The starting design was a nanobody directed at an Hpt domain protein from Comamonadaceae. It sat against a largely helical face of the target, touching it mainly through CDR2 and CDR3.

Target sequence: MSQTPQPIYLSIERAMEFIGDANGVLSLLKTLQQTLSDDLPRLQELLDKGEVYAANRILHQLKGFTPVFCVDSLVELVVQVEGMSKHAEASELRTAYAQLSPQLEALRQEVLDHLSRHSAA

Starting nanobody: DVQLVESGGGLVQAGGSLRLSCAASGFTIDDYYMYWGRQAPGKGREWVSGIFPPLGAIAYASSVKGRFTISRDNAKNTLYLQMNNLKPEDTALYYCARKDVTPPFAVYWGQGTQVTVSS

Co-folded model of the target and the binder:
């Protein structure tokens, strides 16, 4: 397809396969945008403080929604980091999250950009 | 074993209502993406409505929005679809599905329950 640059991590095609309706996809993306905006700063804060159990709860939530909206590589990394959070020490988890964090921040921006171009009806 | 058993289908006049149930066993529905789909005779499968548990979000296909309501009862491990103001074009085999949220994203389907809407 002769397209403008596509998002790296967000997959609208996958969301359409899961949801099957464009309005449904937009509704769920609004929820995802709010969730990422609230949870990514909190997740970083929890990891900085060594609060592994609370961080695991946020990672578990991310593991639950990224398969609907995200490319496989991001989904797999979220699963890996969430799995580590069940057993790893805080320092080990922070190191693993450092690989994931930039991708989640990029995802957040991609969702915001998509929503700004497709204003909710 | 993952099992999904739909019930509540039947013959109904246009404008009527039905409530479908999907009893799940072998897993906890609260942990998975659960949805209703339908397949009309001679047509492909159509997504109808889903519940996305980590976000608590519910979405509907445009053709049923405002008429259908998805819900779940976690104590009974049961998914519901309340269908109001039914139309002949809603005639289909209705099935519930669990879609896994990790690769390979497997889908587990019930056998379905027939809904027939006469005019």
């Amino acid at each position: 397809m002769s397209q403008t640059p596509q998002p790296i991590y967000l997959s609208i095609e996958r969301a359409m396969e899961f949801i099957g309706d464009a309005n449904g996809v937009l509704s769920l993306l609004k929820t995802l945008q709010q969730t990422l905006s609230d949870d990514l700063p909190r997740l970083q804060e929890l990891l900085d403080k060594g609060e592994v159990y609370a961080a695991n709860r946020i990672l578990h939530q991310l593991k639950g929604f990224t398969p609907v909206f995200c490319v496989d590589s991001l989904v797999e990394l979220v699963v890996q980091v969430e799995g580590m959070s069940k057993h790893a020490e805080a320092s080990e988890l922070r190191t693993a999250y450092a690989q994931l964090s930039p991708q989640l921040e990029a995802l957040r921006q991609e969702v915001l950009d998509h929503l700004s171009r497709h204003s909710a009806a | 074993d993952v099992q999904l058993v739909e019930s509540g289908g039947g013959l109904v006049q246009a404008g009527g209502s039905l409530r479908l149930s999907c009893a799940a066993s072998g897993f906890t529905i609260d942990d998975y993406y659960m949805y209703w789909g339908r397949q009309a005779p001679g047509k492909g499968r159509e997504w109808v409505s889903g519940i996305f548990p980590p976000l608590g979000a519910i979405a509907y296909a445009s053709s049923v929005k405002g008429r259908f309501t998805i819900s779940r009862d976690n104590a009974k491990n049961t998914l519901y679809l309340q269908m109001n103001n039914l139309k002949p074009e809603d005639t289909a085999l209705y099935y519930c599905a669990r879609k896994d949220v990790t690769p390979p994203f497997a889908v587990y389907w019930g056998q379905g329950t027939q809904v027939t809407v006469s005019s």

Residues are numbered sequentially along each chain, not by an antibody scheme. In CDR2, Phe52 lay against target Leu28, Phe65 and Val68, with the binder's Pro54, Leu55, Ala57 and Ala59 extending the patch. Binder Tyr33 and Lys99 met target Phe18, while Val101 and Phe105 in CDR3 rested on target Pro67. Framework Trp47 hydrogen-bonded to the backbone of target Ile19.

All structures and outcomes here are computational predictions, and none was measured at the bench. Each design added mutations to the template, meaning the best binder up to that point.

## Design 1

P54N/L55S left predicted binding about unchanged, and the template was kept. Binder Pro54 had touched target Gln61 and Gly64, whereas Asn54 hydrogen-bonded to target Arg57. Ser55 gave up the leucine's packing on target Thr35 and Phe65. The new polar contact, with some repacking elsewhere, may have offset that loss.

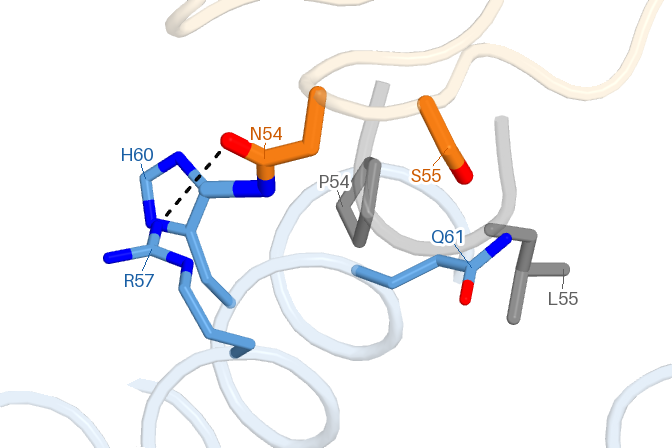
P54N/L55S near target Arg57, His60 and Gln61, with the old binder laid onto the new pose (old side chains gray, new orange, target residues blue). Each close-up shows one of several predicted models, with close polar atoms joined by dashes; a bond that most other predictions lack is treated as absent in the text.

## Design 2

F52R/V101L scored below the template. The variant could not be placed reliably, so its contacts were unknown. Binder Phe52 had faced target Leu28, Phe65 and Val68, a nonpolar surface probably ill suited to a charged arginine, though the leucine may also have contributed.

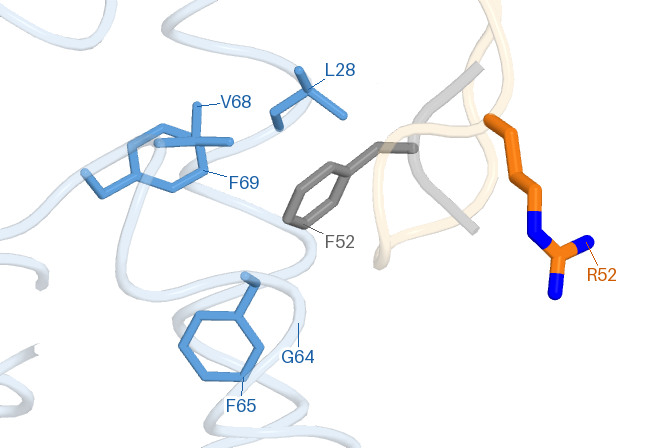
F52R with target Leu28, Phe65, Val68 and Phe69.

## Design 3

L55Q/V101I was neither favored nor disfavored, and was not retained. Binder Gln55 lost the leucine's hold on target Thr35 and Phe65, while Ile101 touched target Pro67 as valine had. Position 55 again tolerated a polar residue.

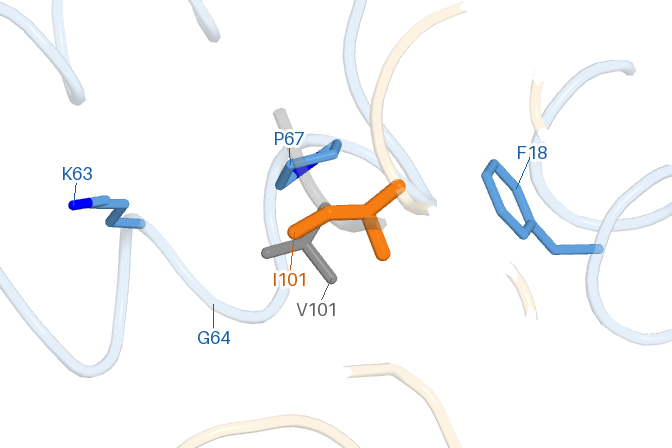
V101I beside target Phe18, Gly64 and Pro67.

## Design 4

V101I/V107E gave a predicted gain and became the template. Binder Ile101 now met target Phe18 and Gly64 instead of Pro67, and position 107 stayed out of steady contact. In CDR2, Pro54 picked up target Phe65, and Leu55 reached target Leu32 and Phe69. Closer nonpolar packing could explain the gain, but V101I had also appeared in the neutral design 3, so it could not be credited alone.

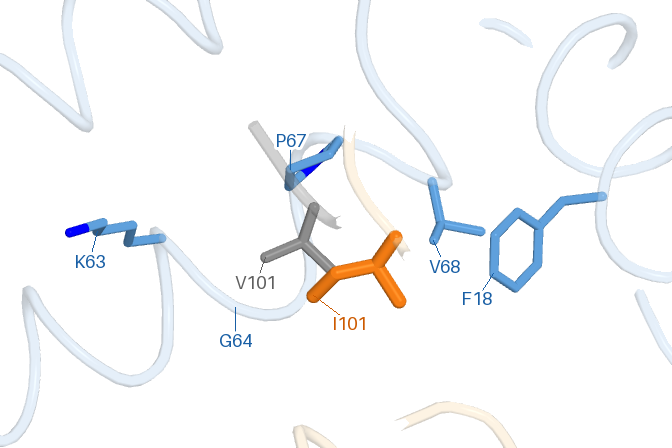
V101I among target Phe18, Gly64, Pro67 and Val68.

## Design 5

I58T/I101V brought a large predicted loss. Binder Val101 only grazed target Phe18, and position 58 traded a faint contact with target Ser27 for one with Thr31. The nanobody shifted, and its Pro54 lost both a backbone hydrogen bond to target Gln61 and packing on Gly64. This wider disturbance may have mattered more than either side chain.

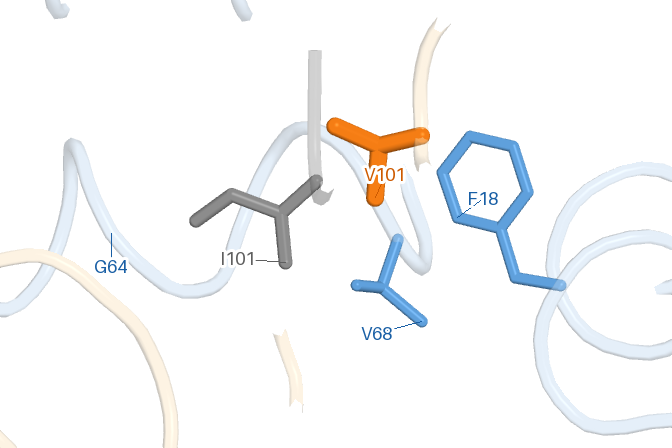
I101V next to target Phe18, Gly64 and Val68.

## Design 6

F52Y/A59S was strongly disfavored by the calculation, and no dependable pose emerged. In the template, Phe52 lay among target Leu28, Phe65, Val68 and Phe69, and Ala59 against target Gly24. Each mutation added a hydroxyl group, which is costly to bury without a partner and may not have fitted.

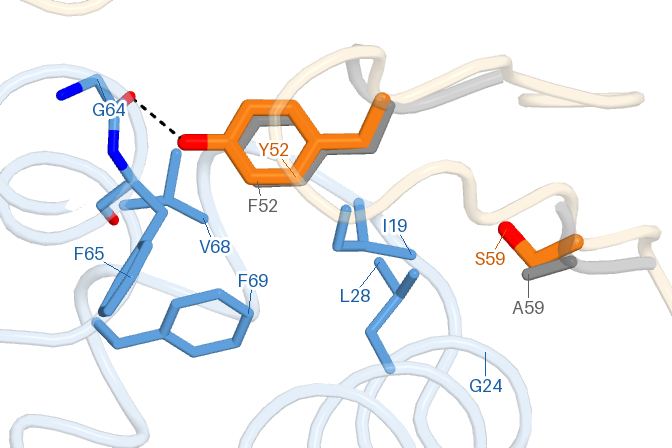
F52Y/A59S with target Gly24, Leu28, Phe65 and Phe69.

## Design 7

With Y33L/L55Y, predicted binding was sharply reduced. The binding mode was left uncertain. Binder Tyr33 had covered target Phe18 and Ile19, and Leu55 had fitted against target Leu32, Thr35, Phe65 and Phe69. Removing a ring at the first site and crowding one into the second were both plausible causes.

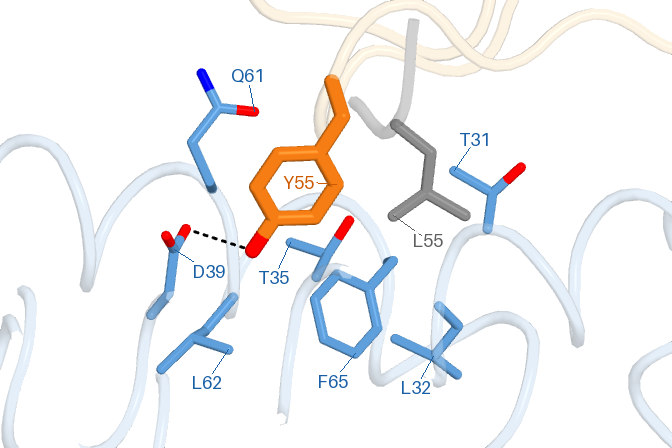
L55Y near target Leu32, Thr35 and Phe65.

## Design 8

Y33R/F105L scored far below the template, again without a trustworthy placement. Both of the replaced binder rings had leaned on target Phe18, suggesting that it preferred aromatic neighbors to a charged group and a smaller aliphatic one.

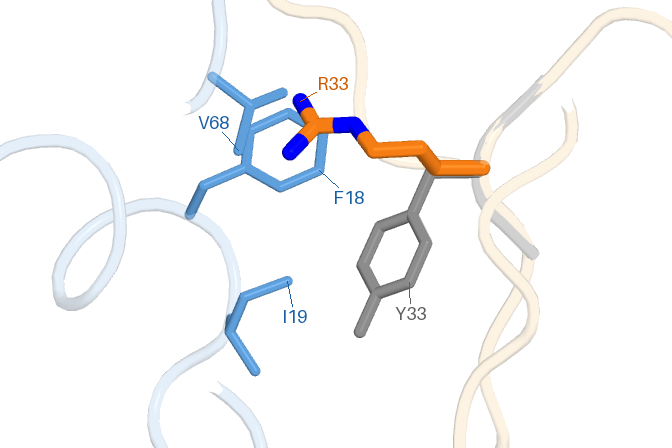
Y33R by target Phe18, Ile19 and Val68, with the variant laid onto the earlier design's pose.

## Design 9

Y33M/F52A was predicted to destabilize the complex severely. No reliable contacts could be read. Alanine could hardly have filled the space of binder Phe52 between target Leu28 and Phe65, and methionine removed a ring beside target Phe18. Their effects could not be separated.

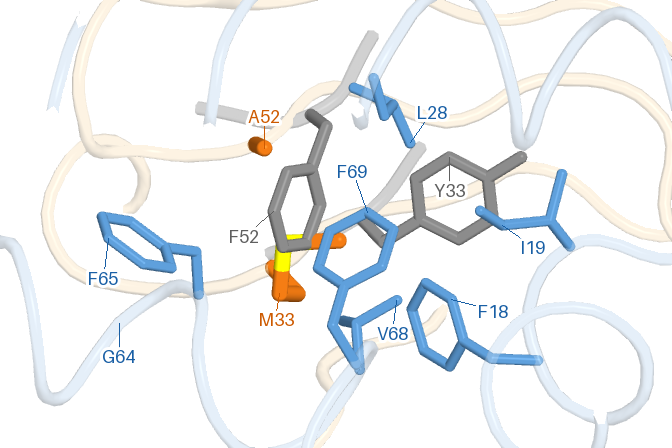
Y33M/F52A with target Phe18, Ile19, Leu28 and Phe65.

## Design 10

D31H/G56N scored above the template and replaced it. Neither binder position touched the target steadily before or after, so the contacts did not explain the gain.

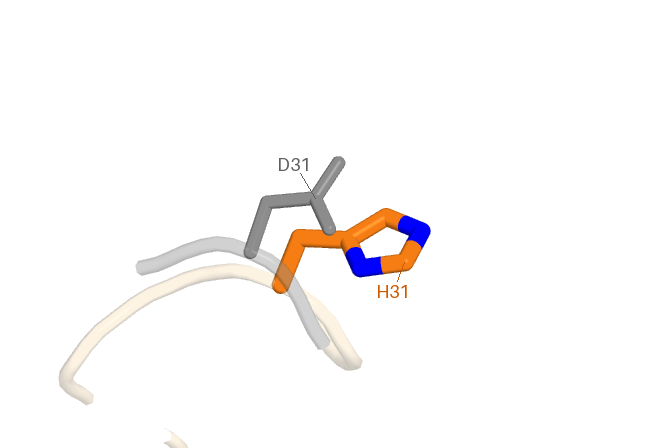
D31H, with no target residue near enough to draw.

## Design 11

I58T/P104D improved predicted binding and was carried forward. Binder Thr58 merely brushed target Ser27, as isoleucine had, and position 104 made no lasting contact. Elsewhere in CDR3, Lys99 gained a hydrogen bond to the backbone of target Phe18, Ile101 added target Pro67, and Phe105 reached target Glu17. Removing the rigid proline may have let the loop settle, although no variant tested that alone.

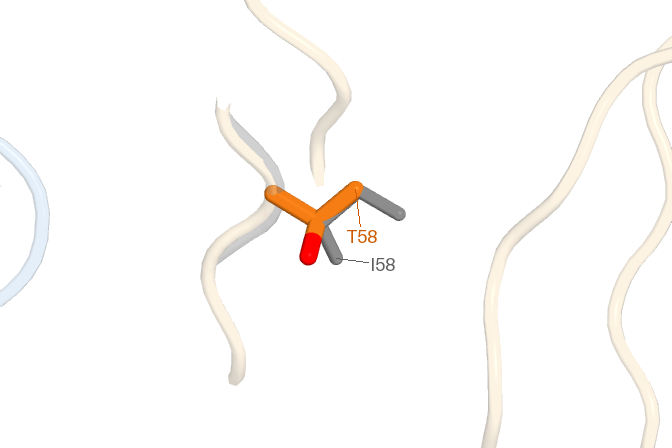
I58T, with no target residue within drawing range.

## Design 12

D100T/I101L produced a predicted loss. Binder Ile101 had spanned target Phe18, Pro67 and Val68, but Leu101 kept only Phe18, and binder Phe105 let go of target Glu17. Position 100 remained marginal. Since leucine matches isoleucine in size, branching may have mattered, as may the lost aspartate.

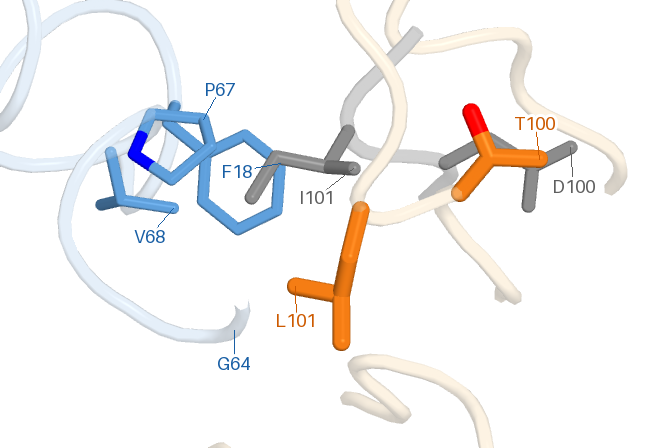
D100T/I101L beside target Phe18, Pro67 and Val68.

## Design 13

The calculation heavily disfavored P54S/D100V. Binder Ser54 kept the backbone hydrogen bond to target Gln61 and added a bond to the Gly64 backbone, but no longer met Phe65. Farther off, framework Trp47 and Ser62 lost their hydrogen bonds to target Ile19 and Asn23, respectively. The local gain apparently could not make up for those losses.

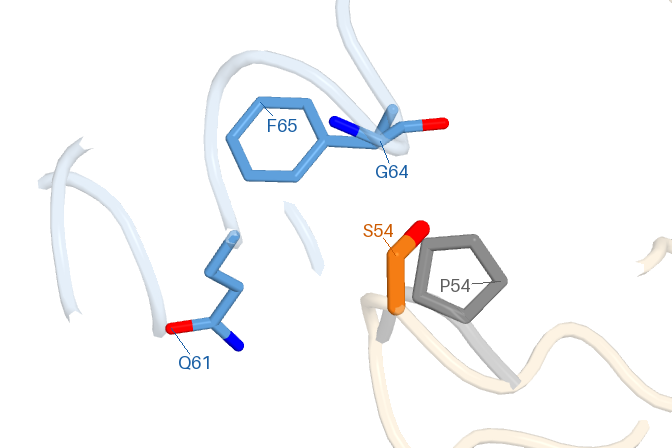
P54S against target Gln61, Gly64 and Phe65.

## Design 14

A57Y/F105W led to a steep predicted loss, with no credible pose. Binder Ala57 had rested on target Thr31, and Phe105 on target Glu17 and Phe18. Both replacements were bulkier, so crowding at either site was a reasonable guess.

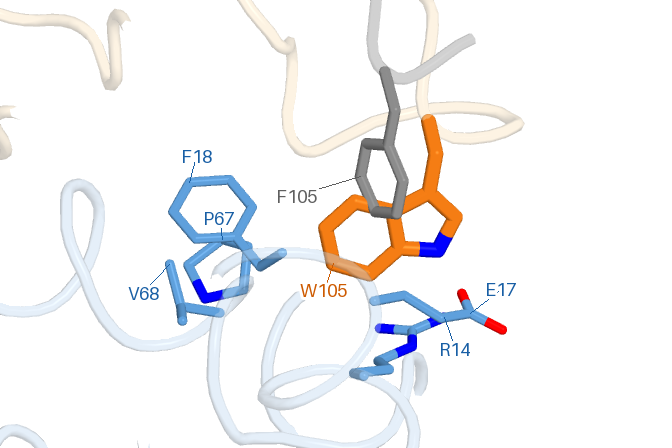
F105W near target Arg14, Glu17 and Phe18.

## Design 15

Y33L/A106P greatly reduced predicted binding. Binder Leu33 still touched target Phe18 but missed Ile19. Position 106 stayed off the target, yet its CDR3 neighbors lost contacts: Lys99 its hydrogen bond to target Phe18, and Phe105 its packing on target Glu17. The smaller side chain, a loop strained by proline, or both could have been responsible.

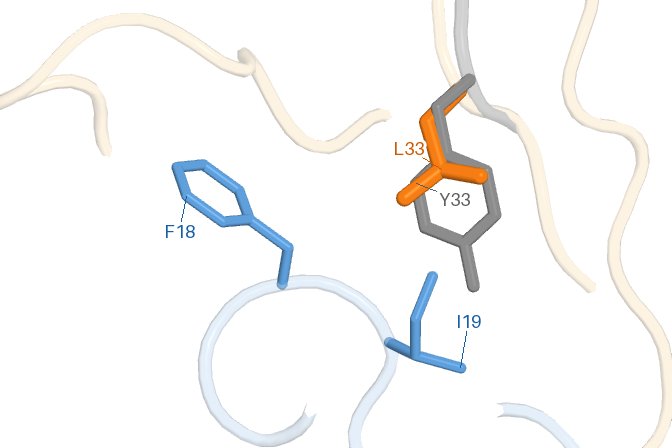
Y33L alongside target Phe18 and Ile19.

## Design 16

I101V/E107T scored level with the template, which stayed in place. Binder Val101 held target Phe18 and Pro67 while losing Val68, and Thr107, like the glutamate, had no stable partner. Valine was thus tolerated here, suggesting that the drop in design 5 depended on its context.

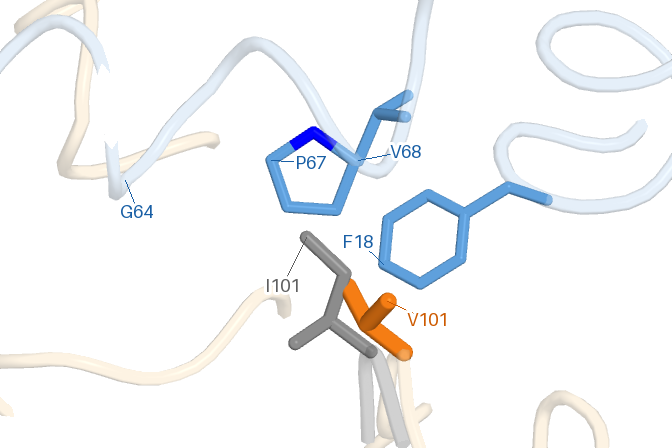
I101V among target Phe18, Pro67 and Val68.

## Design 17

F52V/D100K was predicted to destabilize the complex markedly. Binder Val52 retained target Leu28 and Phe65 but fell short of Phe18, Val68 and Phe69. Nearby, binder Pro54 lost its backbone hydrogen bond to target Gln61, and Leu55 left target Leu32. Lys100 only skimmed the target, as aspartate had, so the missing ring seemed the likelier cause, though the charge reversal was not excluded.

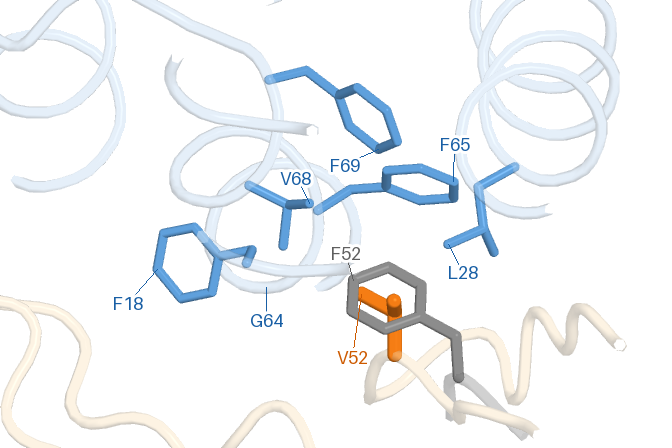
F52V with target Phe18, Leu28, Phe65, Val68 and Phe69.

## Final design and target preferences

Design 11 was the best overall and scored far above the start. It carried D31H/G56N/I58T/V101I/P104D/V107E, and its interface was predicted with confidence.

Final nanobody: DVQLVESGGGLVQAGGSLRLSCAASGFTIDHYYMYWGRQAPGKGREWVSGIFPPLNATAYASSVKGRFTISRDNAKNTLYLQMNNLKPEDTALYYCARKDITPDFAEYWGQGTQVTVSS

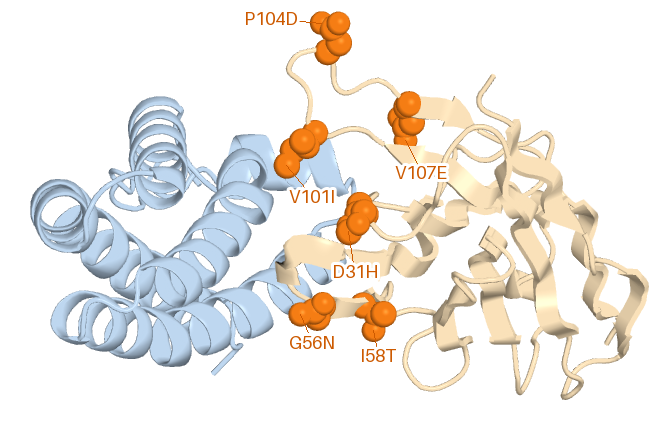
The whole final complex, with the target pale blue, the binder pale orange and side chains that differ from the start as orange spheres.

The predictions favored a binder that covered the target's nonpolar face with closely fitted side chains. Phe52 was central, bridging target Phe18, Leu28, Phe65, Val68 and Phe69. Binder Tyr33 and Phe105 supplied rings around target Phe18. Every design that altered one of these aromatics scored lower, though always with a second mutation present. At binder position 101, a beta-branched isoleucine, or in some settings valine, suited target Phe18 and Pro67.

Around this core, the favored design kept small alanines at 57 and 59. It also held hydrogen bonds from binder Trp47 and Lys99 to the target backbone at Glu17 through Ile19, from Ser62 to target Asn23, and from the Pro54 backbone to target Gln61. Binder positions 54 and 55 added nonpolar packing, but had accepted polar residues in the starting background.

Most retained mutations put polar residues at positions with little or no target contact, so the calculations favored varying the periphery while preserving the core. They disfavored designs that shrank the core aromatics, put charge or a new hydroxyl in their place, or added bulky rings at already packed sites.